Researcher: The target is an acyl-CoA thioesterase from Planctomycetota, with this sequence: MAHTHSLEIRVRYHETDQMGRFYNARVLEWFEAGRTELLRDRGMSYAQIEQRGILLPMTESHVLFQNPARYDDALRLNTAVTFAGKARLRFDVTIEHLDAIPVARGHTIHAIVDPAGKPVRPPTWVRQLIEPAGDGN

The starting minibinder is: MTLAELFEKAKEASKAEDASERWSGLSKVQGDIVFALQDEASREARARNEPEPDAYEVTLRILTDADGEIRIEAVLTFSRKDGPLELDIRQF

Predicted starting complex, target first:
């Protein structure tokens, strides 16, 4: 079962004034906020993961842009994480207005690498960070 | 910044010798490319005097070829009530 995290955000002025229409300027920044908070909620910030010798470069992103969001809208970000094969992570994200009107959805793929950039199998502490807590018991 | 300039920036970032610097630069430019593709799709619809798309997708991947060179593929698809309009793949 994939581990999920829900985050509420408010759209800031800087994030919306580019075109004022169908396009949300900074959706990948919202994806990043979601995955950062998911990992923090599991006990380790992205920075702490890097301090322990694991880098998670983003090697794929996919965004389906659906409906606009405007300054001061309240949005719900739902992020889920799974392994994508032996040495990659996949984050799936949905973003919607609080009344469930979809704003955007997509995913990112991250390689799990050492500081030299070499792919590595996730160490036990990474697997524990990603896998749902109930599954380890 | 134009898509061409962003792809050149990505090519430059991919050549950094330090892996952390290389991936940090590539991660930053990916966000800029996705945003620029979104903006270009909107501008092209307006230039053709067409309605804005109902939805559009961007997929961006970082690939390594047989020679070890890093390149970026971007696929842009958008749709309207009458179906998808365009699929575009760009590489550097």
């Amino acid at each position: 079962m994939a581990h999920t995290h829900s985050l509420e955000i408010r759209v800031r002025y800087h994030e919306t004034d580019q075109m004022g229409r169908f396009y949300n300027a900074r959706v990948l920044e919202w994806f990043e906020a979601g995955r950062t908070e998911l990992l923090r909620d599991r006990g380790m910030s992205y920075a702490q993961i890097e301090q322990r010798g694991i880098l998670l470069p983003m090697t794929e992103s996919h965004v389906l842009f659906q409906n606009p969001a405007r300054y001061d809208d309240a949005l719900r970000l739902n992020t889920a994480v799974t392994f994508a094969g032996k040495a990659r992570l996949r984050f799936d994200v949905t973003i919607e207005h609080l009344d469930a009107i979809p704003v955007a959805r997509g995913h990112t793929i991250h390689a799990i690498v050492d500081p030299a950039g070499k792919p590595v199998r996730p160490p036990t502490w990474v697997r524990q960070l990603i896998e749902p807590a109930g599954d380890g018991n | 910044m134009t898509l061409a300039e962003l792809f050149e920036k990505a090519k430059e970032a991919s050549k950094a010798e330090d892996a952390s610097e290389r991936w940090s630069g590539l991660s930053k430019v990916q966000g800029d490319i996705v945003f620029a593709l979104q903006d270009e799709a909107s501008r092209e619809a307006r230039a053709r005097n067409e309605p804005e798309p109902d939805a559009y997708e961007v997929t961006l991947r970082i690939l390594t070829d047989a020679d070890g060179e890093i390149r970026i593929e971007a696929v842009l698809t958008f749709s309207r009530k009458d179906g998808p309009l365009e699929l575009d793949i760009r590489q550097f």

Modeller: Every structure and binding outcome here comes from computational prediction, not measurement.

Researcher: The first trial is V34Y, S42M and P53M. Would this variant be predicted to outperform the starting binder?

Modeller: No, the two tie. On the binder's second helix, Tyr34 keeps valine's contact with target Leu28, trades Phe65 for Val63 and hydrogen-bonds to Ser61. Binder Met42 only grazes target Arg21, and Met53 makes no lasting contact. Losses may offset the gains: binder Gln30 leaves target Met58, and binder Glu52 loses its salt bridge to Arg21. The starting binder remains the working design.

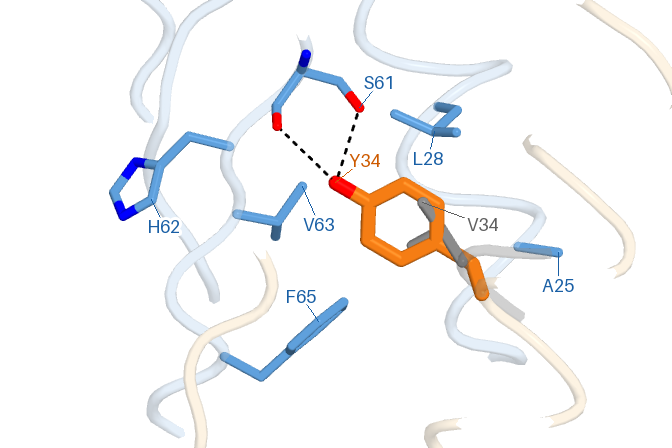
V34Y near target Leu28, Ser61, Val63 and Phe65, with the old side chain gray, the new one orange and target residues blue. Throughout, dashed lines are the polar contacts of just the one model drawn; the discussion ignores those that don't recur across predictions.

Researcher: Do V34Y, Q38P and E52L strengthen or weaken the modelled complex?

Modeller: Neither, so none is kept. Binder Tyr34 again reaches target Ser61 and Val63, this time retaining Phe65. But binder Pro38, a poor helix former, exchanges glutamine's contacts with target Tyr23 and Phe65 for Asn24, and Leu52 cannot form the salt bridge to target Arg21.

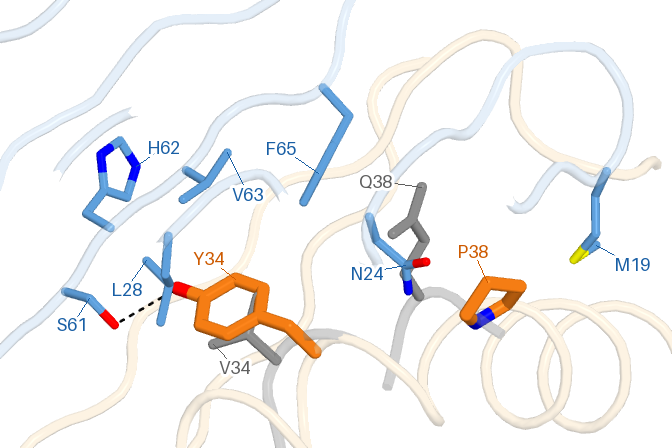
V34Y and Q38P near target Asn24, Leu28, Ser61 and Phe65.

Researcher: How do S27F, F35M and L60F change predicted affinity?

Modeller: They probably lower it, and are dropped. Binder Phe27 settles against target Met58 and Glu32, though its ring cannot satisfy that acid's charge. Binder Met35 loses most of phenylalanine's contact with target Ala25, and the salt bridge to target Arg21 disappears. Binder Phe60 simply preserves the backbone bond to target Ser61.

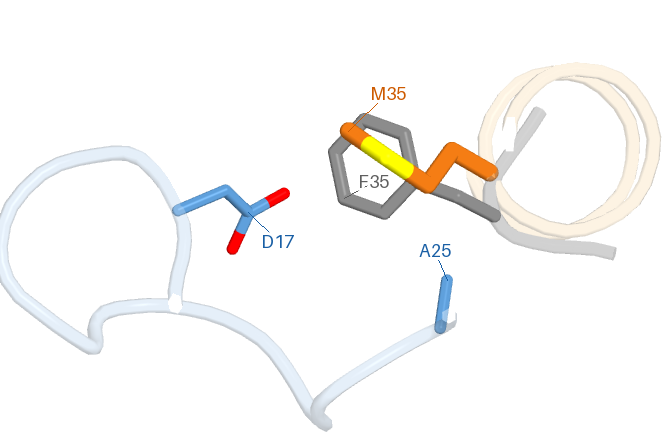
F35M near target Asp17 and Ala25, with the old binder laid onto the new pose.

Researcher: Is the variant with W23S, S27Q and L60I a stronger binder in the predictions?

Modeller: Yes, stronger, and it becomes the working design. Where serine only skimmed target Met58, binder Gln27 rests against it and hydrogen-bonds to target Glu32 and Arg35. An amide both donates and accepts hydrogen bonds, which plausibly suits these opposite charges. Binder Ser23 keeps target Pro57 but gives up Thr59, while Ile60 maintains the backbone pairing. Binder Ala19, Ser20 and Gln30 also gain contacts with target Pro115, Glu50 and Ser61, respectively. No single mutation can take the credit.

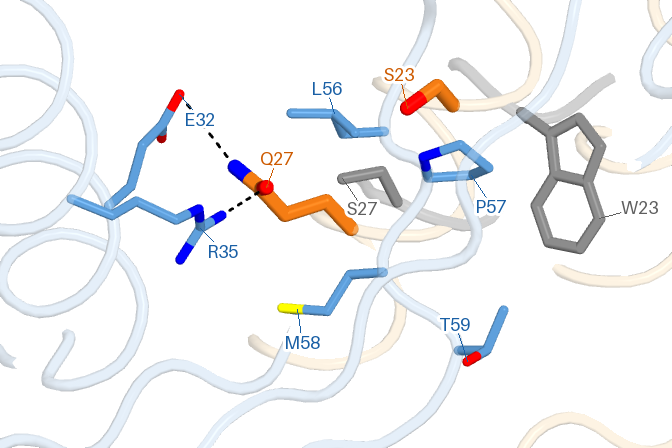
W23S and S27Q near target Glu32, Arg35, Pro57 and Met58.

Researcher: Does predicted binding rise after I60A and I62F?

Modeller: No, it falls, so both isoleucines stay. These positions lie on the binder's first strand, and their backbone bonds to target Ser61 and Thr59 survive. Binder Glu57 loses its hydrogen bond to target His62, while Gln38 gains one to target Ala25's backbone. The contacts explain little, though isoleucine's preference for strands may matter.

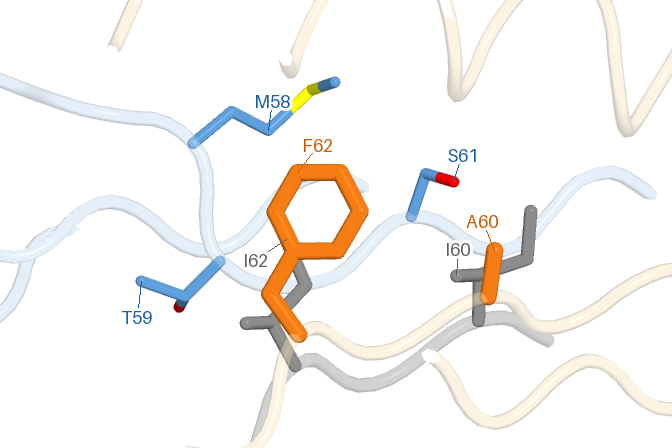
I60A and I62F near target Met58, Thr59 and Ser61.

Researcher: What is the expected impact of Q30R, Y56F and I62L on binding strength?

Modeller: It decreases sharply, and they are discarded. Binder Arg30 still holds target Met58 but lacks glutamine's hydrogen bond to Ser61. Nearby, binder residues 19, 20 and 23 lose target Pro115, Glu50 and Pro57. Binder Phe56 and Leu62 preserve their strand contacts, so I suspect the arginine unsettles the helix's fit.

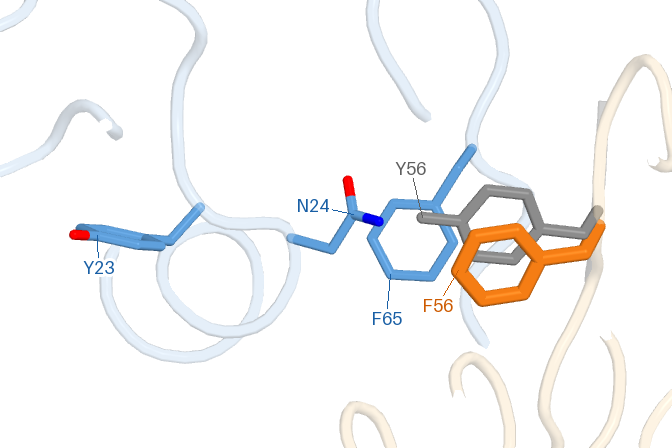
Y56F near target Tyr23, Asn24 and Phe65.

Researcher: Would S20K with S23Y be expected to beat the working design?

Modeller: No, they tie, and nothing changes. Binder Lys20 turns serine's hydrogen bond with target Glu50 into a salt bridge, and binder Tyr23 extends beyond target Pro57 to Leu55 and Gly117. Meanwhile binder Ala19 loses target Pro115, and binder Asp32 loses its salt bridge to target Arg26, perhaps cancelling the benefit.

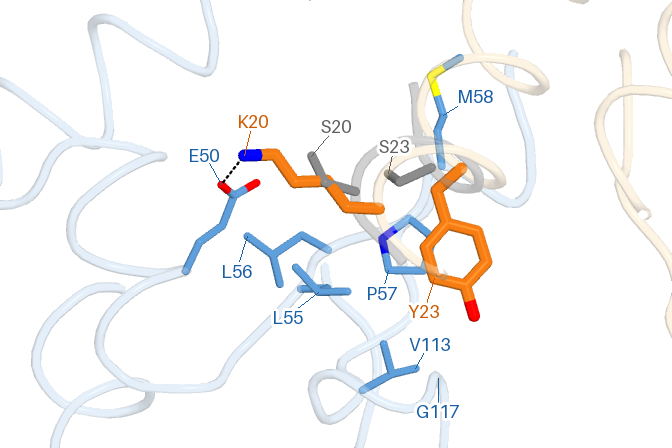
S23Y and S20K near target Glu50, Leu55, Pro57 and Gly117.

Researcher: Do K28F, D32E and A55T tighten or loosen the predicted complex?

Modeller: They do neither, and are not kept. Binder Phe28 removes a positive charge near target Arg26 but finds no steady partner. Binder Glu32 pairs with that arginine just as aspartate does. Binder Thr55 brushes target Leu64 and Gln66 as well as Phe65, apparently too lightly to matter.

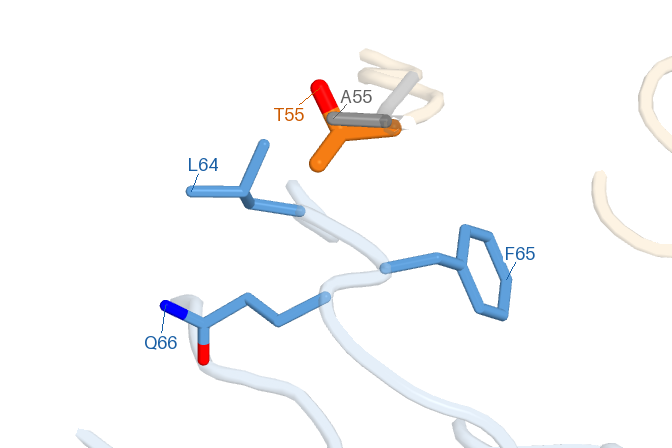
A55T near target Leu64, Phe65 and Gln66.

Researcher: What do S20K and Q38I do to modelled affinity?

Modeller: They probably raise it, and both enter the working design. Binder Lys20 again forms a salt bridge with target Glu50, although Ala19 loses target Pro115. Binder Ile38 keeps target Phe65 and swaps Tyr23 for Asn24. A hydrophobic side chain plausibly suits that aromatic ring better than glutamine does, but neither mutation appears alone.

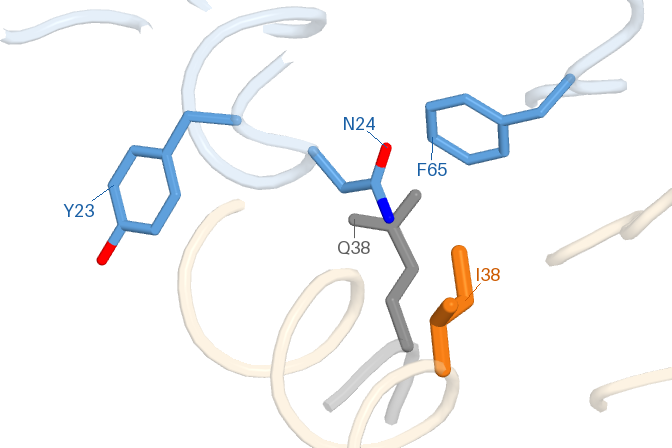
Q38I near target Tyr23, Asn24 and Phe65.

Researcher: Do Q27H, Y56M and V58L make a stronger predicted binder?

Modeller: No, a weaker one, which is set aside. Binder His27 retains the hydrogen bond to target Arg35 but not the one to Glu32, so it may serve that charged pair less well. Binder Met56 and Leu58 keep their backbone bonds to target Phe65 and Val63, while binder Val34 shifts from Phe65 to target Leu28.

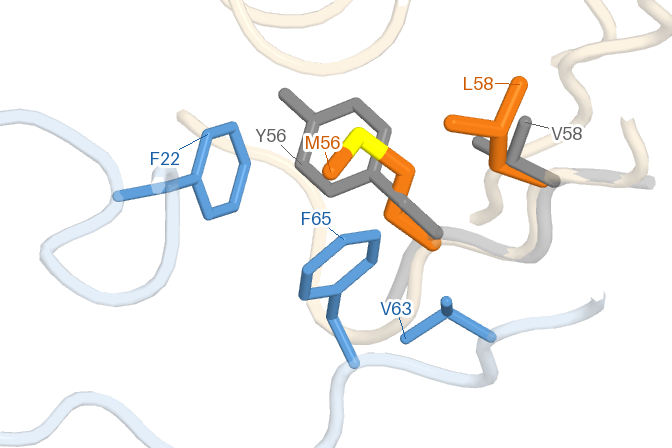
Y56M and V58L near target Phe22, Val63 and Phe65.

Researcher: Does computed binding go up with V34N, I38N and R61D?

Modeller: No, it falls steeply, and the variant is dropped. It has no reliable docked position, so I can only reason from the old contacts. Binder Val34 and Ile38 both cover target Phe65, a poor partner for polar asparagines. Binder Arg61 forms a salt bridge with target Glu60, which aspartate would be expected to repel.

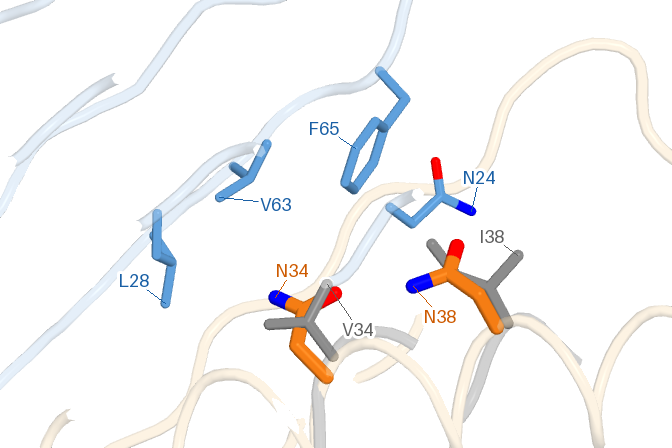
V34N and I38N near target Asn24, Leu28 and Phe65, with the variant laid onto the earlier design's pose.

Researcher: How do Y56N, E57R and I60M affect predicted binding strength?

Modeller: It decreases greatly, so none is retained. Binder Asn56 keeps its backbone bond to target Phe65 but loses tyrosine's side-chain packing there. Binder Arg57 gives up glutamate's hydrogen bond to target His62 and only skims Leu64. Binder Met60 still pairs with target Ser61, but the salt bridge to target Glu60 goes. Backbone pairing alone seems insufficient.

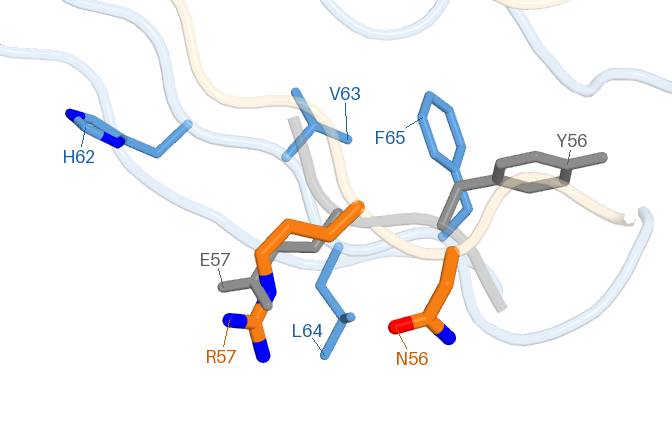
Y56N and E57R near target His62, Leu64 and Phe65.

Researcher: Would S23Y, Q30Y and F35A outperform the working design in the predictions?

Modeller: No, they underperform badly and are discarded. Binder Tyr23 touches target Pro57, as serine does. Binder Tyr30 holds target Met58 but loses the hydrogen bond to Ser61, and the small binder Ala35 keeps target Asn24 but no longer reaches Ala25. Since S23Y appears in an earlier tie, the other two are likelier causes.

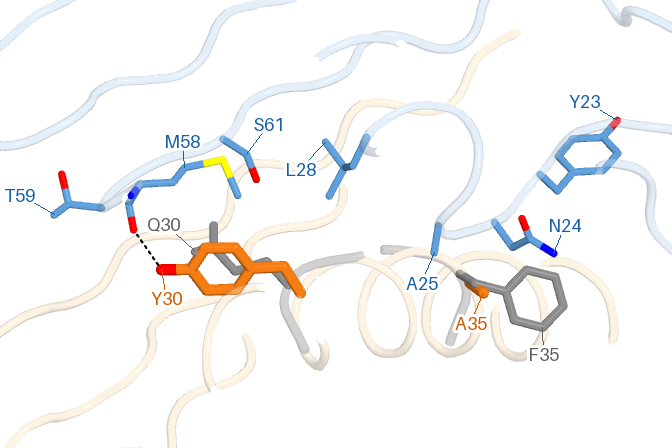
Q30Y and F35A near target Asn24, Ala25, Met58 and Ser61.

Researcher: Do A19V, Q30Y and F35M strengthen or weaken the computed complex?

Modeller: They weaken it greatly, and are dropped. Binder Val19 turns alanine's glancing contacts into packing against target Leu55 and Pro57, Met35 keeps target Asn24 and Ala25, and Glu52 regains target Arg21. But binder Tyr30 now bonds to neither target Ser61 nor the Met58 backbone, which again suggests that this site prefers glutamine.

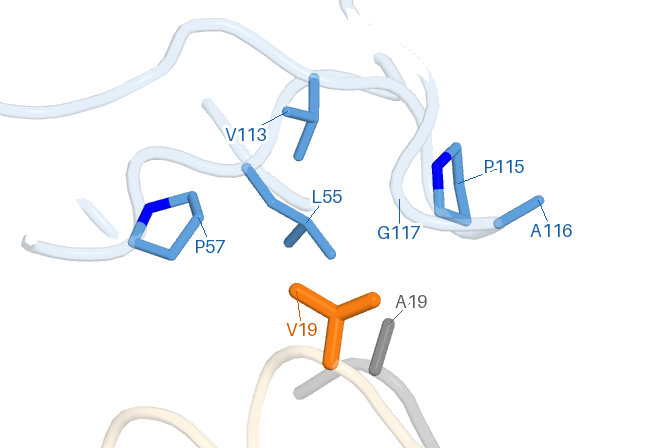
A19V near target Leu55, Pro57 and Ala116.

Researcher: How do D32R, Y56V and I62L alter expected affinity?

Modeller: They probably leave it unchanged, so the working design stands. Binder position 32 has no steady partner here, before or after. Binder Val56 keeps target Phe65 and adds Tyr23, suggesting that an aromatic ring is optional. Binder Leu62 reproduces isoleucine's contacts with target Thr59.

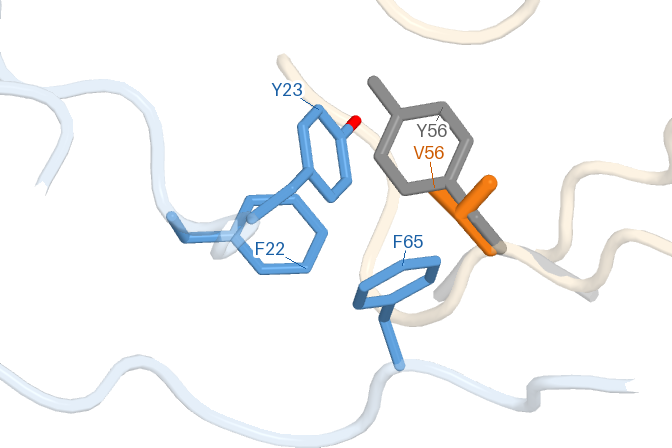
Y56V near target Phe22, Tyr23 and Phe65.

Researcher: Is the V34D and F35M variant predicted to be a stronger binder?

Modeller: No, it is much weaker and is not kept. Binder Asp34 loses target Phe65 and only grazes Leu28, and a charge on this hydrophobic patch is probably costly. Binder Met35 keeps target Ala25 but loses Asn24. Binder Gln30 also loses its hydrogen bonds to target Met58 and Ser61.

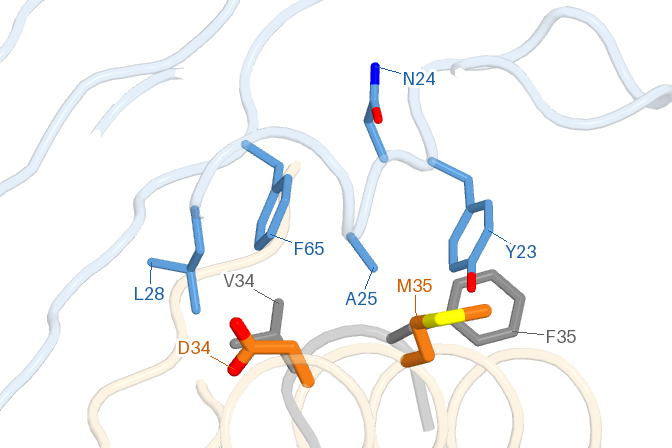
F35M and V34D near target Asn24, Ala25, Leu28 and Phe65.

Researcher: Does modelled binding rise after V34L, A55V and Y56F?

Modeller: Yes, it rises, and all three join the working design. Binder Leu34 spans target Leu28 and Phe65, where valine reaches only Phe65, plausibly filling the patch better. Binder Phe56 preserves tyrosine's contacts, and Val55 lightly touches target Leu64 and Phe65. New hydrogen bonds may contribute too, from binder Arg22 to target Ala116's backbone, and from binder Lys81 to target Asn67 and Gln66's backbone.

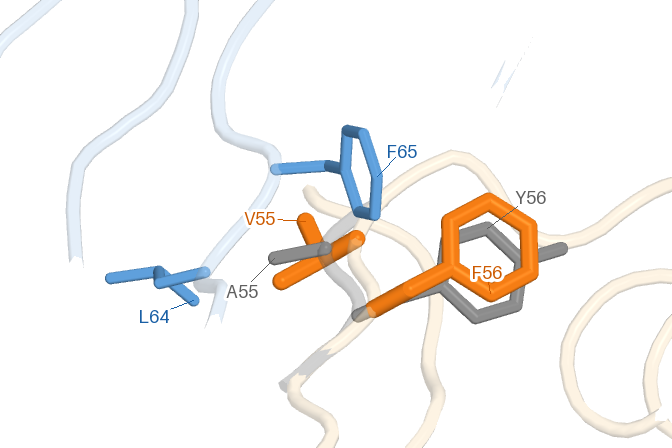
Y56F and A55V near target Leu64 and Phe65.

Researcher: What is the predicted effect of Q30F and K81P on binding strength?

Modeller: It decreases sharply, and both are discarded. Binder Phe30 spreads across target residues Met58 to Ser61, but its ring cannot make glutamine's hydrogen bonds. In a binder loop, Pro81 loses lysine's bonds to target Gln66 and Asn67. Binder Gln27 and Ile62 also lose some packing. The broader contact apparently cannot make up for these losses.

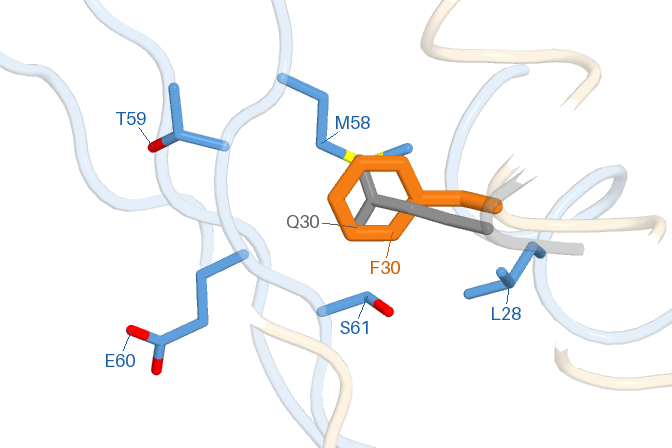
Q30F near target Met58, Thr59, Glu60 and Ser61.

Researcher: Which design is best overall?

Modeller: The one carrying S20K, W23S, S27Q, V34L, Q38I, A55V, Y56F and L60I. It is predicted to bind far better than the start, with a confidently modelled interface. Its sequence is: MTLAELFEKAKEASKAEDAKERSSGLQKVQGDILFALIDEASREARARNEPEPDVFEVTIRILTDADGEIRIEAVLTFSRKDGPLELDIRQF

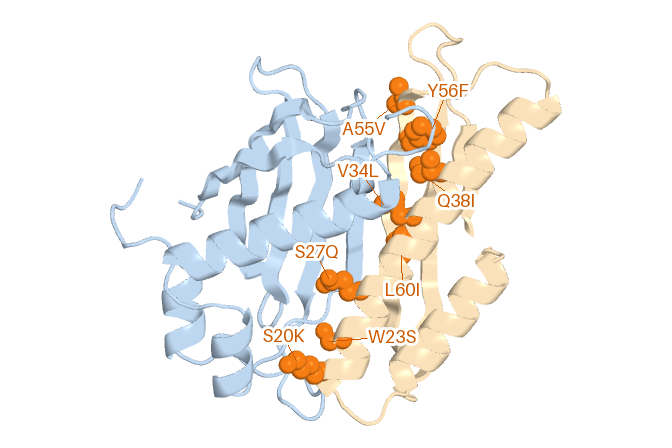
The whole final complex, with the target pale blue, the binder pale orange and side chains that differ from the start as orange spheres.

Researcher: What does this target want from a binder?

Modeller: The predictions favor a strand and a helix working together, though mutations come in groups, so individual preferences are inferences. Binder positions 56, 58, 60 and 62 pair through their backbones with target Phe65, Val63, Ser61 and Thr59, and the favored side chains there are hydrophobic. Between them, binder Glu57 and Arg61 complement target His62 and Glu60.

Target Phe65 and Leu28 call for hydrophobic cover, supplied by binder Leu34, Ile38 and Phe56. Polar sites call for matched partners: binder Gln30 for target Ser61 and the Met58 backbone, binder Gln27 for target Glu32 and Arg35, and binder Lys20 for target Glu50. Binder Arg22 and Lys81 add hydrogen bonds at the edges.

The predictions argue against asparagine or aspartate beside target Phe65, reversed charges at binder 57 and 61, and smaller residues in place of binder Phe35. Above all, they favor leaving binder Gln30 alone, since every replacement loses the bond to target Ser61 and accompanies a large predicted drop.